The target is a bacterial acyl carrier protein: MTKEEVLGKVVEILKKYSKADVAEDAIKMETTILDDLKVNSARLVDIVLDFEDTFDIEVEDDDADKVRTVGDGVELILAKI

The starting design is a 65-residue minibinder: SWAAFLALPLDEQVAVTFDVLFALHDMRAASTDGGRRAELERQYRAGQSVLRDLKEAKREQRRRQ

Modelled complex:
Amino acid sequence: MTKEEVLGKVVEILKKYSKADVAEDAIKMETTILDDLKVNSARLVDIVLDFEDTFDIEVEDDDADKVRTVGDGVELILAKI
Amino acid sequence: SWAAFLALPLDEQVAVTFDVLFALHDMRAASTDGGRRAELERQYRAGQSVLRDLKEAKREQRRRQ
Repeated sequence: MTKEEVLGKVVEILKKYSKADVAEDAIKMETTILDDLKVNSARLVDIVLDFEDTFDIEVEDDDADKVRTVGDGVELILAKI
Repeated sequence: SWAAFLALPLDEQVAVTFDVLFALHDMRAASTDGGRRAELERQYRAGQSVLRDLKEAKREQRRRQ
């Protein structure tokens, strides 16, 4: 998968949990998950599990809490696919 | 307290754990004292273990839906 393809799927997943009124094409690598996208931290495990299921990867316990931006998520996934 | 944490709904346990992990990461990054950094690292690793358990618990909950 290309970085662009991973980004598209990541954005799709994050929009499921986002309370922000933000167009999908306005979401960038530097966009923060909690602050910019207004995601409740209670949903962060759901997001991790959706990443694992979508990309057929395992997110380790020392990886999950390091994902603060959209780009952090994309790079984590690229490292594991 | 640990008992109070375990009494929370699973989603709230997740939220608290991430909030604590983010805070511990930032505090360790800002600290220059070696003893303080080592203690924060120990707490951070303990929080990661809790997060792993919560991920497995949430995966099992989703499987039953």

The site is mostly helical. The target's L34, A42, L44, V45, V48, L49 and A64 offer nonpolar surface among the acidic D46, D50, E52, D53, D61, D62 and D65, with S41 and the basic R43, K66 and R68 alongside. The binder meets it with helices 2 and 3. Every structure and binding outcome here is computed, not measured.

Q: How do D19V and R62M affect the starting binder's strength of binding?

A: Predicted binding weakens. In the binder, V19 loses a hydrogen bond to target S41, and M62 gives up salt bridges to target D46, D50 and D53, only grazing L49. Either loss could matter. The starting design remains the current lead.

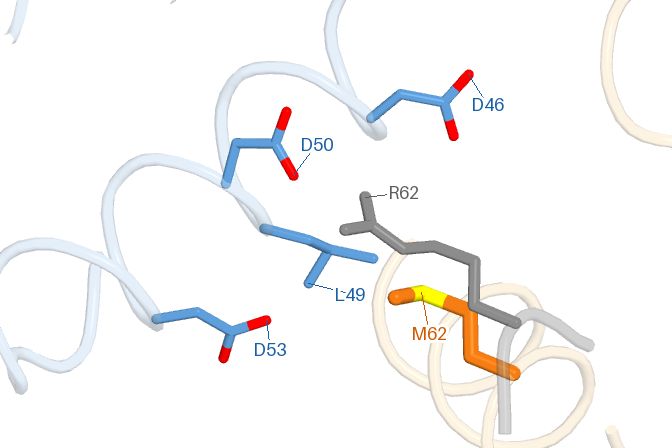
Binder change R62M, with the old side chain gray, the new one orange, and target D46, L49, D50 and D53 blue. These views use one predicted model apiece and draw its polar contacts as dashes; some don't hold up in repeat predictions, and the text doesn't count them.

Q: Is there any binding penalty from D19S and K55F?

A: None; the prediction is a bonus. On binder helix 3, K55 reaches target V45 and L49, bridges to E52 and bonds to the V59 backbone. F55 trades those polar links for wider nonpolar contact, covering target V45, V48, L49 and A64. Binder S19 loses the bond to target S41, so the ring is the likelier benefit, though neither change is tested alone. This mutant becomes the current lead.

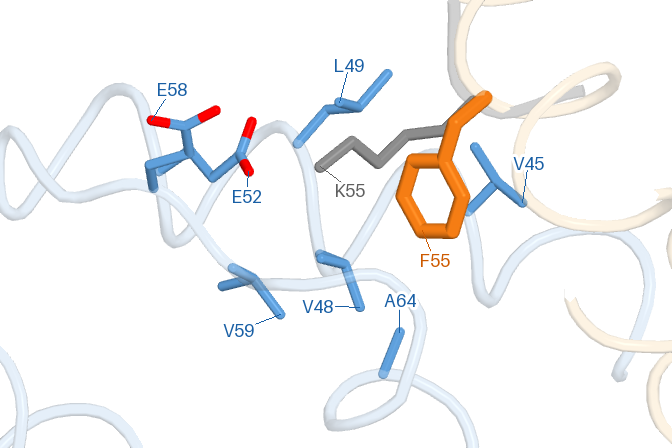
Binder change K55F with target V45, V48, L49, E52, E58, V59 and A64.

Q: If H25F and R59M are the only differences from the current lead, does binding stay the same?

A: No, it is predicted to fall sharply. Binder M59 still lies against target L49 but loses the salt bridge to E52, while binder F25, like the histidine, only brushes target R68. The binder also shifts position. The missing charge may contribute, and neither change is kept.

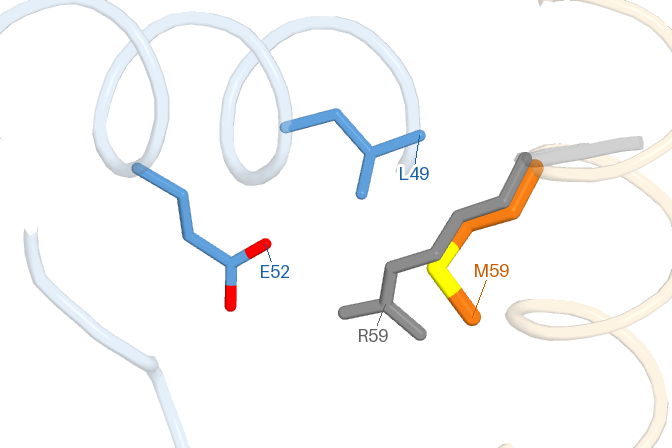
Binder change R59M with target L49 and E52.

Q: Is the mutant with F18I and Y44K predicted to be the better binder?

A: No, it is predicted to be worse. Binder F18 touches target L44, V45 and D65, whereas I18 keeps only L44. Binder Y44 hydrogen-bonds to target D65 and K66; lysine loses both bonds and sits near the like charge of K66. A new salt bridge from binder D11 to target R43 apparently cannot compensate. The current lead stands.

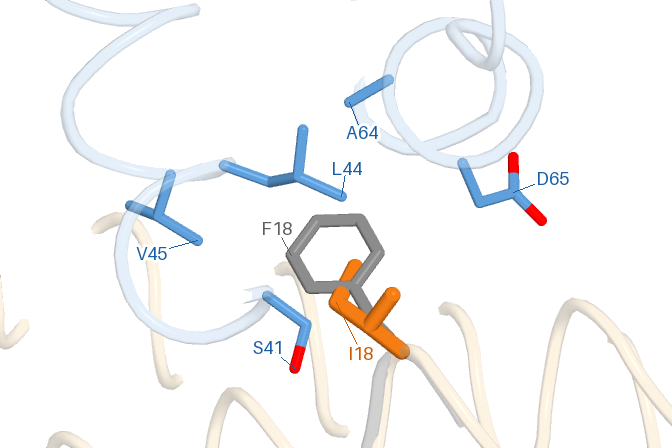
Binder change F18I with target S41, L44, V45, A64 and D65.

Q: What is the impact of F18I, H25N and Y44K on binding strength?

A: Predicted strength is about unchanged, so the current lead stays. Only H25N separates this mutant from the previous one, which suggests that it offsets the other two changes. Where binder H25 just grazes target R68, N25 hydrogen-bonds to the backbone and side chain of target D65. Binder K44 now finds a salt bridge to that aspartate too.

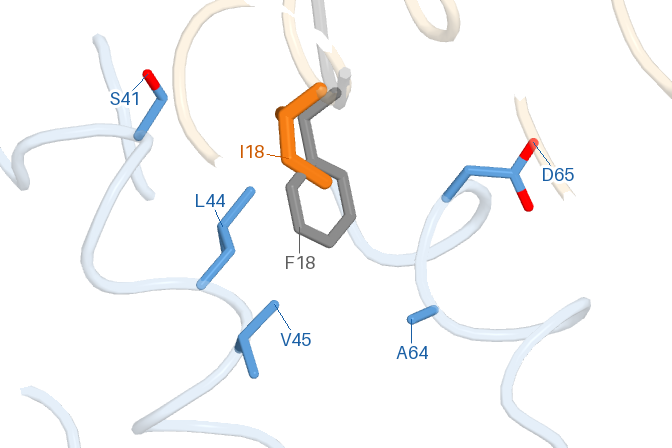
Binder change F18I in this mutant, beside target S41, L44, V45, A64 and D65.

Q: Do A15L, Y44D and R59K carry any binding penalty?

A: Yes, a large predicted one. Binder L15 meets target A42 just as alanine does, but binder D44 has no lasting contact, and binder K59 loses the bridge to target E52 despite keeping its charge. The bridge from binder D26 to target R68 also goes. Arginine's longer reach may matter at 59, though the losses cannot be separated. None of these changes is kept.

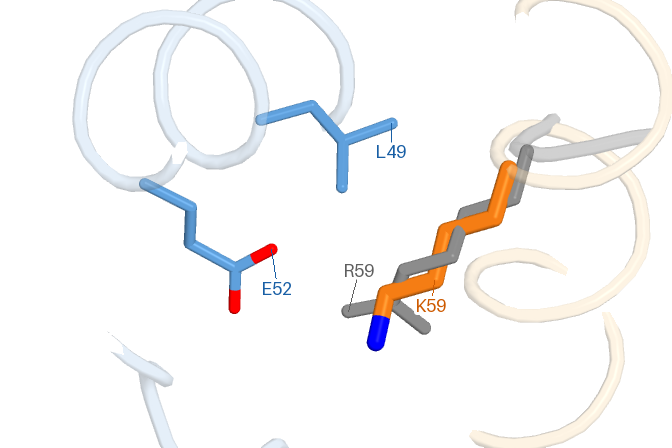
Binder change R59K with target L49 and E52.

Q: With D11K, A15K and F18L as the only differences, does binding hold level?

A: No, it is expected to drop steeply. In the current lead, D11 lies near target D46, A15 rests on target A42, and F18 meets target L44, V45 and D65. The mutant cannot be placed reliably, so there are no new contacts to explain the result. It is set aside.

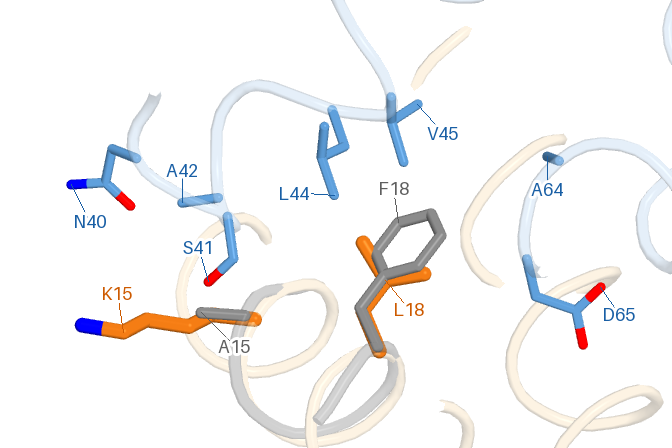
Binder changes F18L and A15K with target N40, S41, A42, L44, V45, A64 and D65.

Q: Are Y44I, L51F and K58E predicted to make a better binder?

A: No, a much worse one is predicted. Binder F51 meets target L44, A64 and D65 more fully than leucine does, but binder I44 loses the tyrosine's hydrogen bonds, and binder E58 loses the salt bridge to target D46. The binder moves, drawing its V14 away from target A42 and V45. Reversing a charge beside an acidic patch is one plausible cause. The current lead stays.

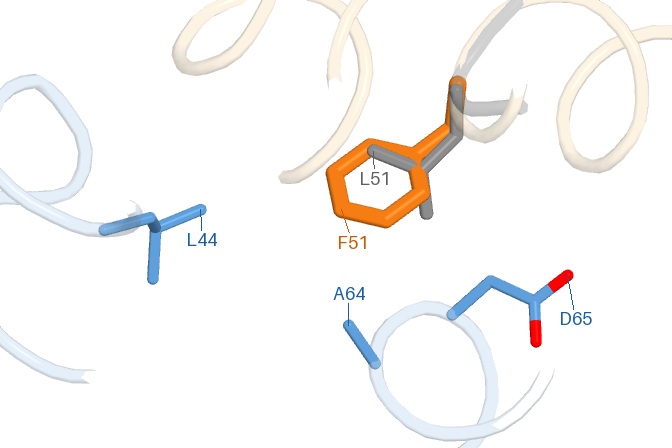
Binder change L51F with target L44, A64 and D65, the old binder laid onto the new pose.

Q: What do F22W and F55Y do to binding strength?

A: Computed strength decreases. Binder W22 gains target L34 and S41 and bonds to the D65 backbone, but loses the phenylalanine's contacts with target R68. Binder D26 loses its bridge to that arginine as well. Binder Y55 exchanges target L49 for D61. The larger, more polar rings may fit less well, and both phenylalanines stay.

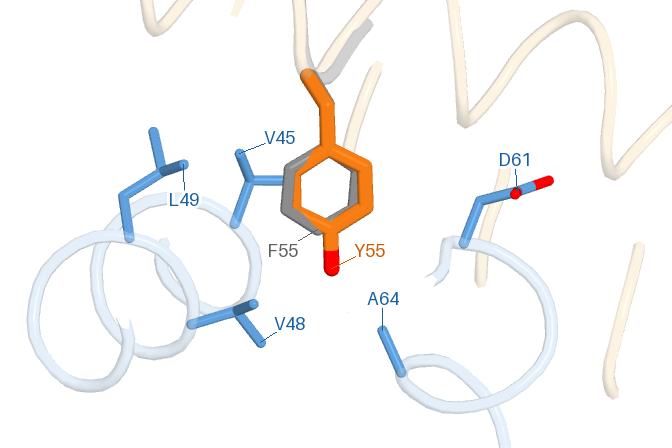
Binder change F55Y with target V45, V48, L49, D61 and A64.

Q: Is there any cost to binding from K58Q and R62K?

A: Yes, the predicted cost is heavy. In the current lead, K58 pairs with target D46, and R62 with target D50 and D53. Removing one charge and shortening the other's reach could disrupt this network, but the mutant's placement is too uncertain to show it. Neither change carries forward.

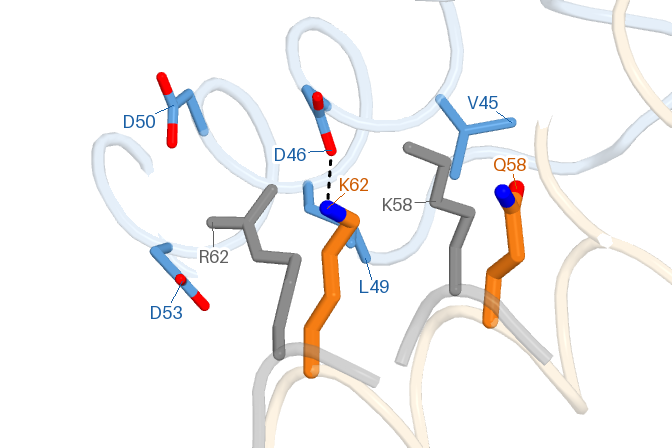
Binder changes R62K and K58Q with target V45, D46, L49, D50 and D53.

Q: If only F18V and Y44I are introduced, does binding remain the same?

A: No, it is predicted to increase. Binder V18 sits against target S41 and L44, giving up V45 and D65. Binder I44 loses the hydrogen bonds to target D65 and K66 and hardly reaches the target. Meanwhile binder H25 gains a hydrogen bond to target D65, and binder D11 a salt bridge to target R43. Perhaps this particular pair of smaller side chains lets its neighbors settle better. This mutant becomes the current lead.

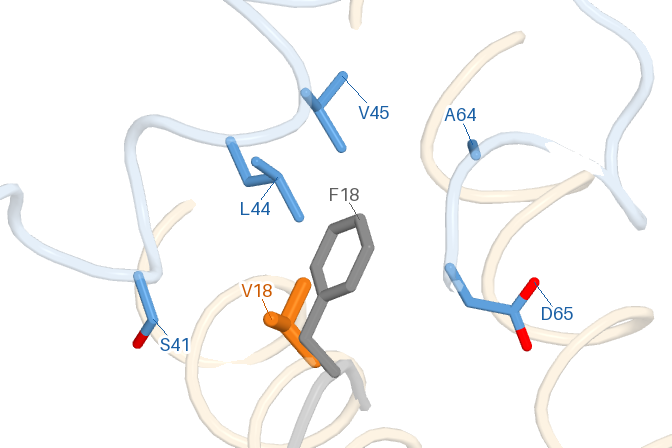
Binder change F18V with target S41, L44, V45, A64 and D65.

Q: Is the mutant with D11V and L21K expected to bind better?

A: No, it is expected to bind far worse. The changes remove the binder acid that pairs with target R43 and the leucine that lies against target D65. A lysine near that aspartate might look attractive, but no dependable arrangement of the complex emerges, leaving the cause unresolved. The current lead holds.

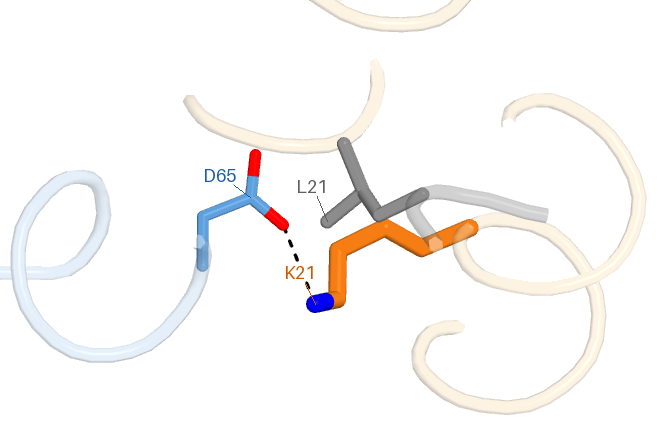
Binder change L21K with target D65.

Q: How does binding strength respond to V14I, S19D and H25Q?

A: Predicted strength increases. Binder I14 keeps the valine's contacts with target A42 and V45. The restored binder D19 hydrogen-bonds to target S41, as does the backbone of binder A15. Binder Q25 keeps the histidine's bond to target D65 and adds bonds to that residue's backbone and to target R68. The richer polar network plausibly helps, and all three changes enter the current lead together.

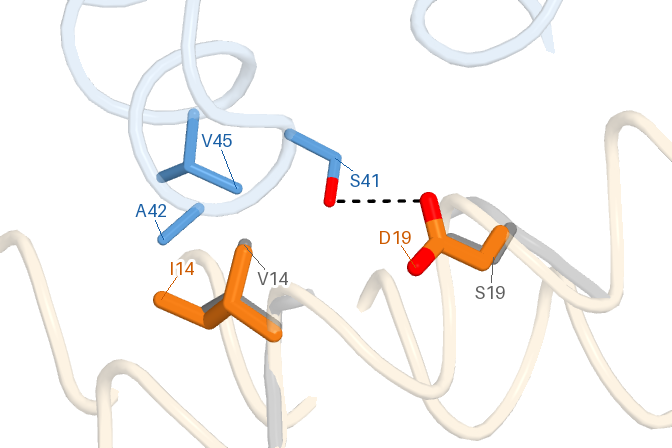
Binder changes V14I and S19D with target S41, A42 and V45.

Q: Does any binding penalty come with I14M and Q25E?

A: Yes, a penalty is predicted. Binder M14 still touches target A42 and V45. Binder E25 forms a salt bridge with target R68, but it lacks glutamine's hydrogen-bond donor and puts a negative charge beside target D65. That exchange may be unfavorable, and binder A15 also loses its bond to target S41. Both changes are dropped.

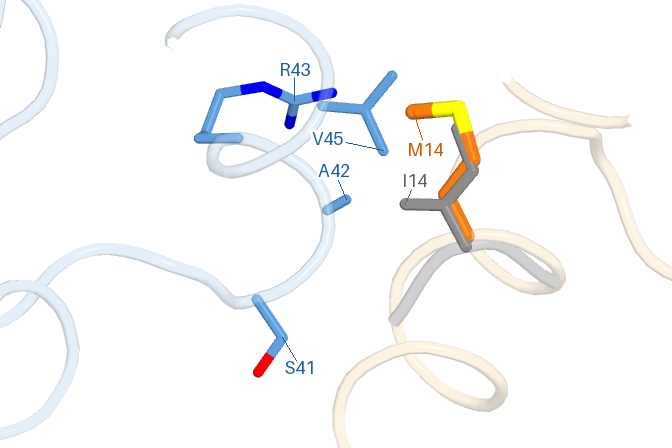
Binder change I14M with target S41, A42, R43 and V45.

Q: If F22W and F55Y are applied to the current lead as it now stands, is binding unchanged?

A: No, modelled binding falls greatly. Binder W22 keeps target L34 and R68 and bonds to the D65 backbone, but leaves L44. Binder Y55 gains a hydrogen bond to target E52 and leaves A64. Binder Q25 also loses its bond to the target D65 backbone. The new polar links seem not to repay the disturbed fit, and the pair is not kept.

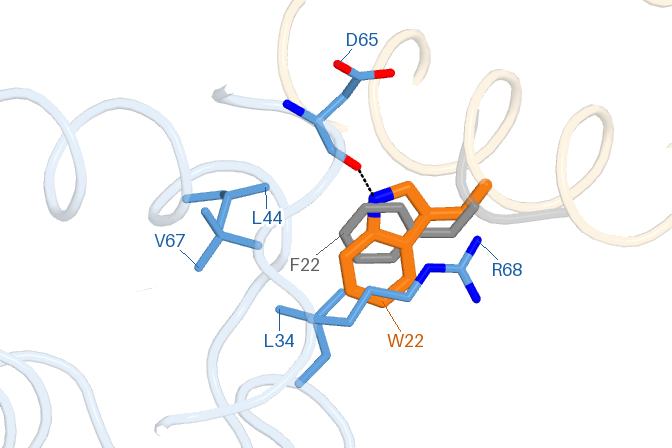
Binder change F22W with target L34, L44, D65, V67 and R68.

Q: Is the mutant with F22W, D26E and R28I predicted to be the better binder?

A: No, it is predicted to be far worse. Binder E26 preserves the bridge to target R68, and binder position 28 has no lasting contact either way. Again binder W22 leaves target L44, and binder Q25 loses the target D65 backbone. Tryptophan is the recurring suspect, though it is never tested alone. The current lead stays.

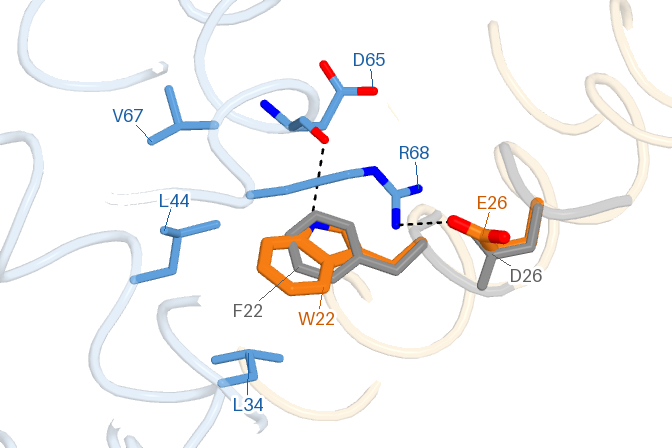
Binder changes F22W and D26E with target L34, L44, D65, V67 and R68.

Q: What effect do R59T and R62L have on binding strength?

A: Predicted strength decreases sharply. Binder R59 bridges to target E52 and D61, binder R62 to target D46, D50 and D53, and both lie along target L49. Neutral replacements cannot make those bridges, a likely explanation, although the mutant has no trustworthy modelled position. It is not carried forward.

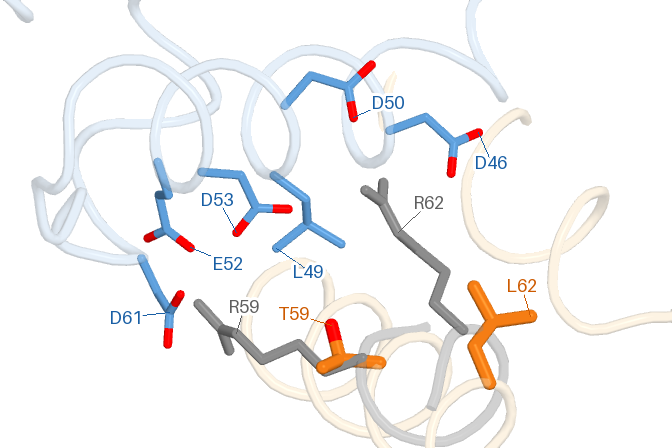
Binder changes R62L and R59T with target D46, L49, D50, E52, D53 and D61, the mutant laid onto the earlier design's pose.

The best design of the series carries V14I, F18V, H25Q, Y44I and K55F, and is predicted to bind far better than the start: SWAAFLALPLDEQIAVTVDVLFALQDMRAASTDGGRRAELERQIRAGQSVLRDLFEAKREQRRRQ

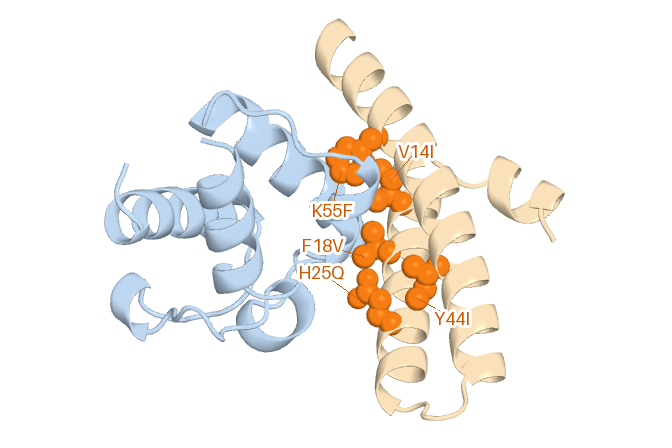
The final complex, with the target pale blue, the binder pale orange and the side chains that differ from the start as orange spheres.

Against this target, the predictions favor nonpolar contact flanked by matched charges. On binder helix 3, that means phenylalanine at 55 over target V45, V48, L49 and A64, followed by the binder's long, basic K58, R59 and R62 facing target D46, D50, E52, D53 and D61.

On binder helix 2, they favor nonpolar I14, A15, V18, L21 and F22 along the surface formed by target L34, A42, L44, V45 and D65. Valine at binder position 18 does well alongside isoleucine at 44, where tyrosine's hydrogen bonds appear dispensable. Binder position 25 suits a neutral amide that can donate hydrogen bonds to target D65, while binder D11, D19 and D26 partner target R43, S41 and R68, respectively.

The predictions disfavor mutants that replace the binder's basic residues at 58, 59 and 62, even with lysine for arginine, and those with tryptophan at 22, tyrosine at 55, an acid at 25 or 44, or lysine at 11, 15 or 21. Because these changes come in groups, each warning about a single position remains an inference.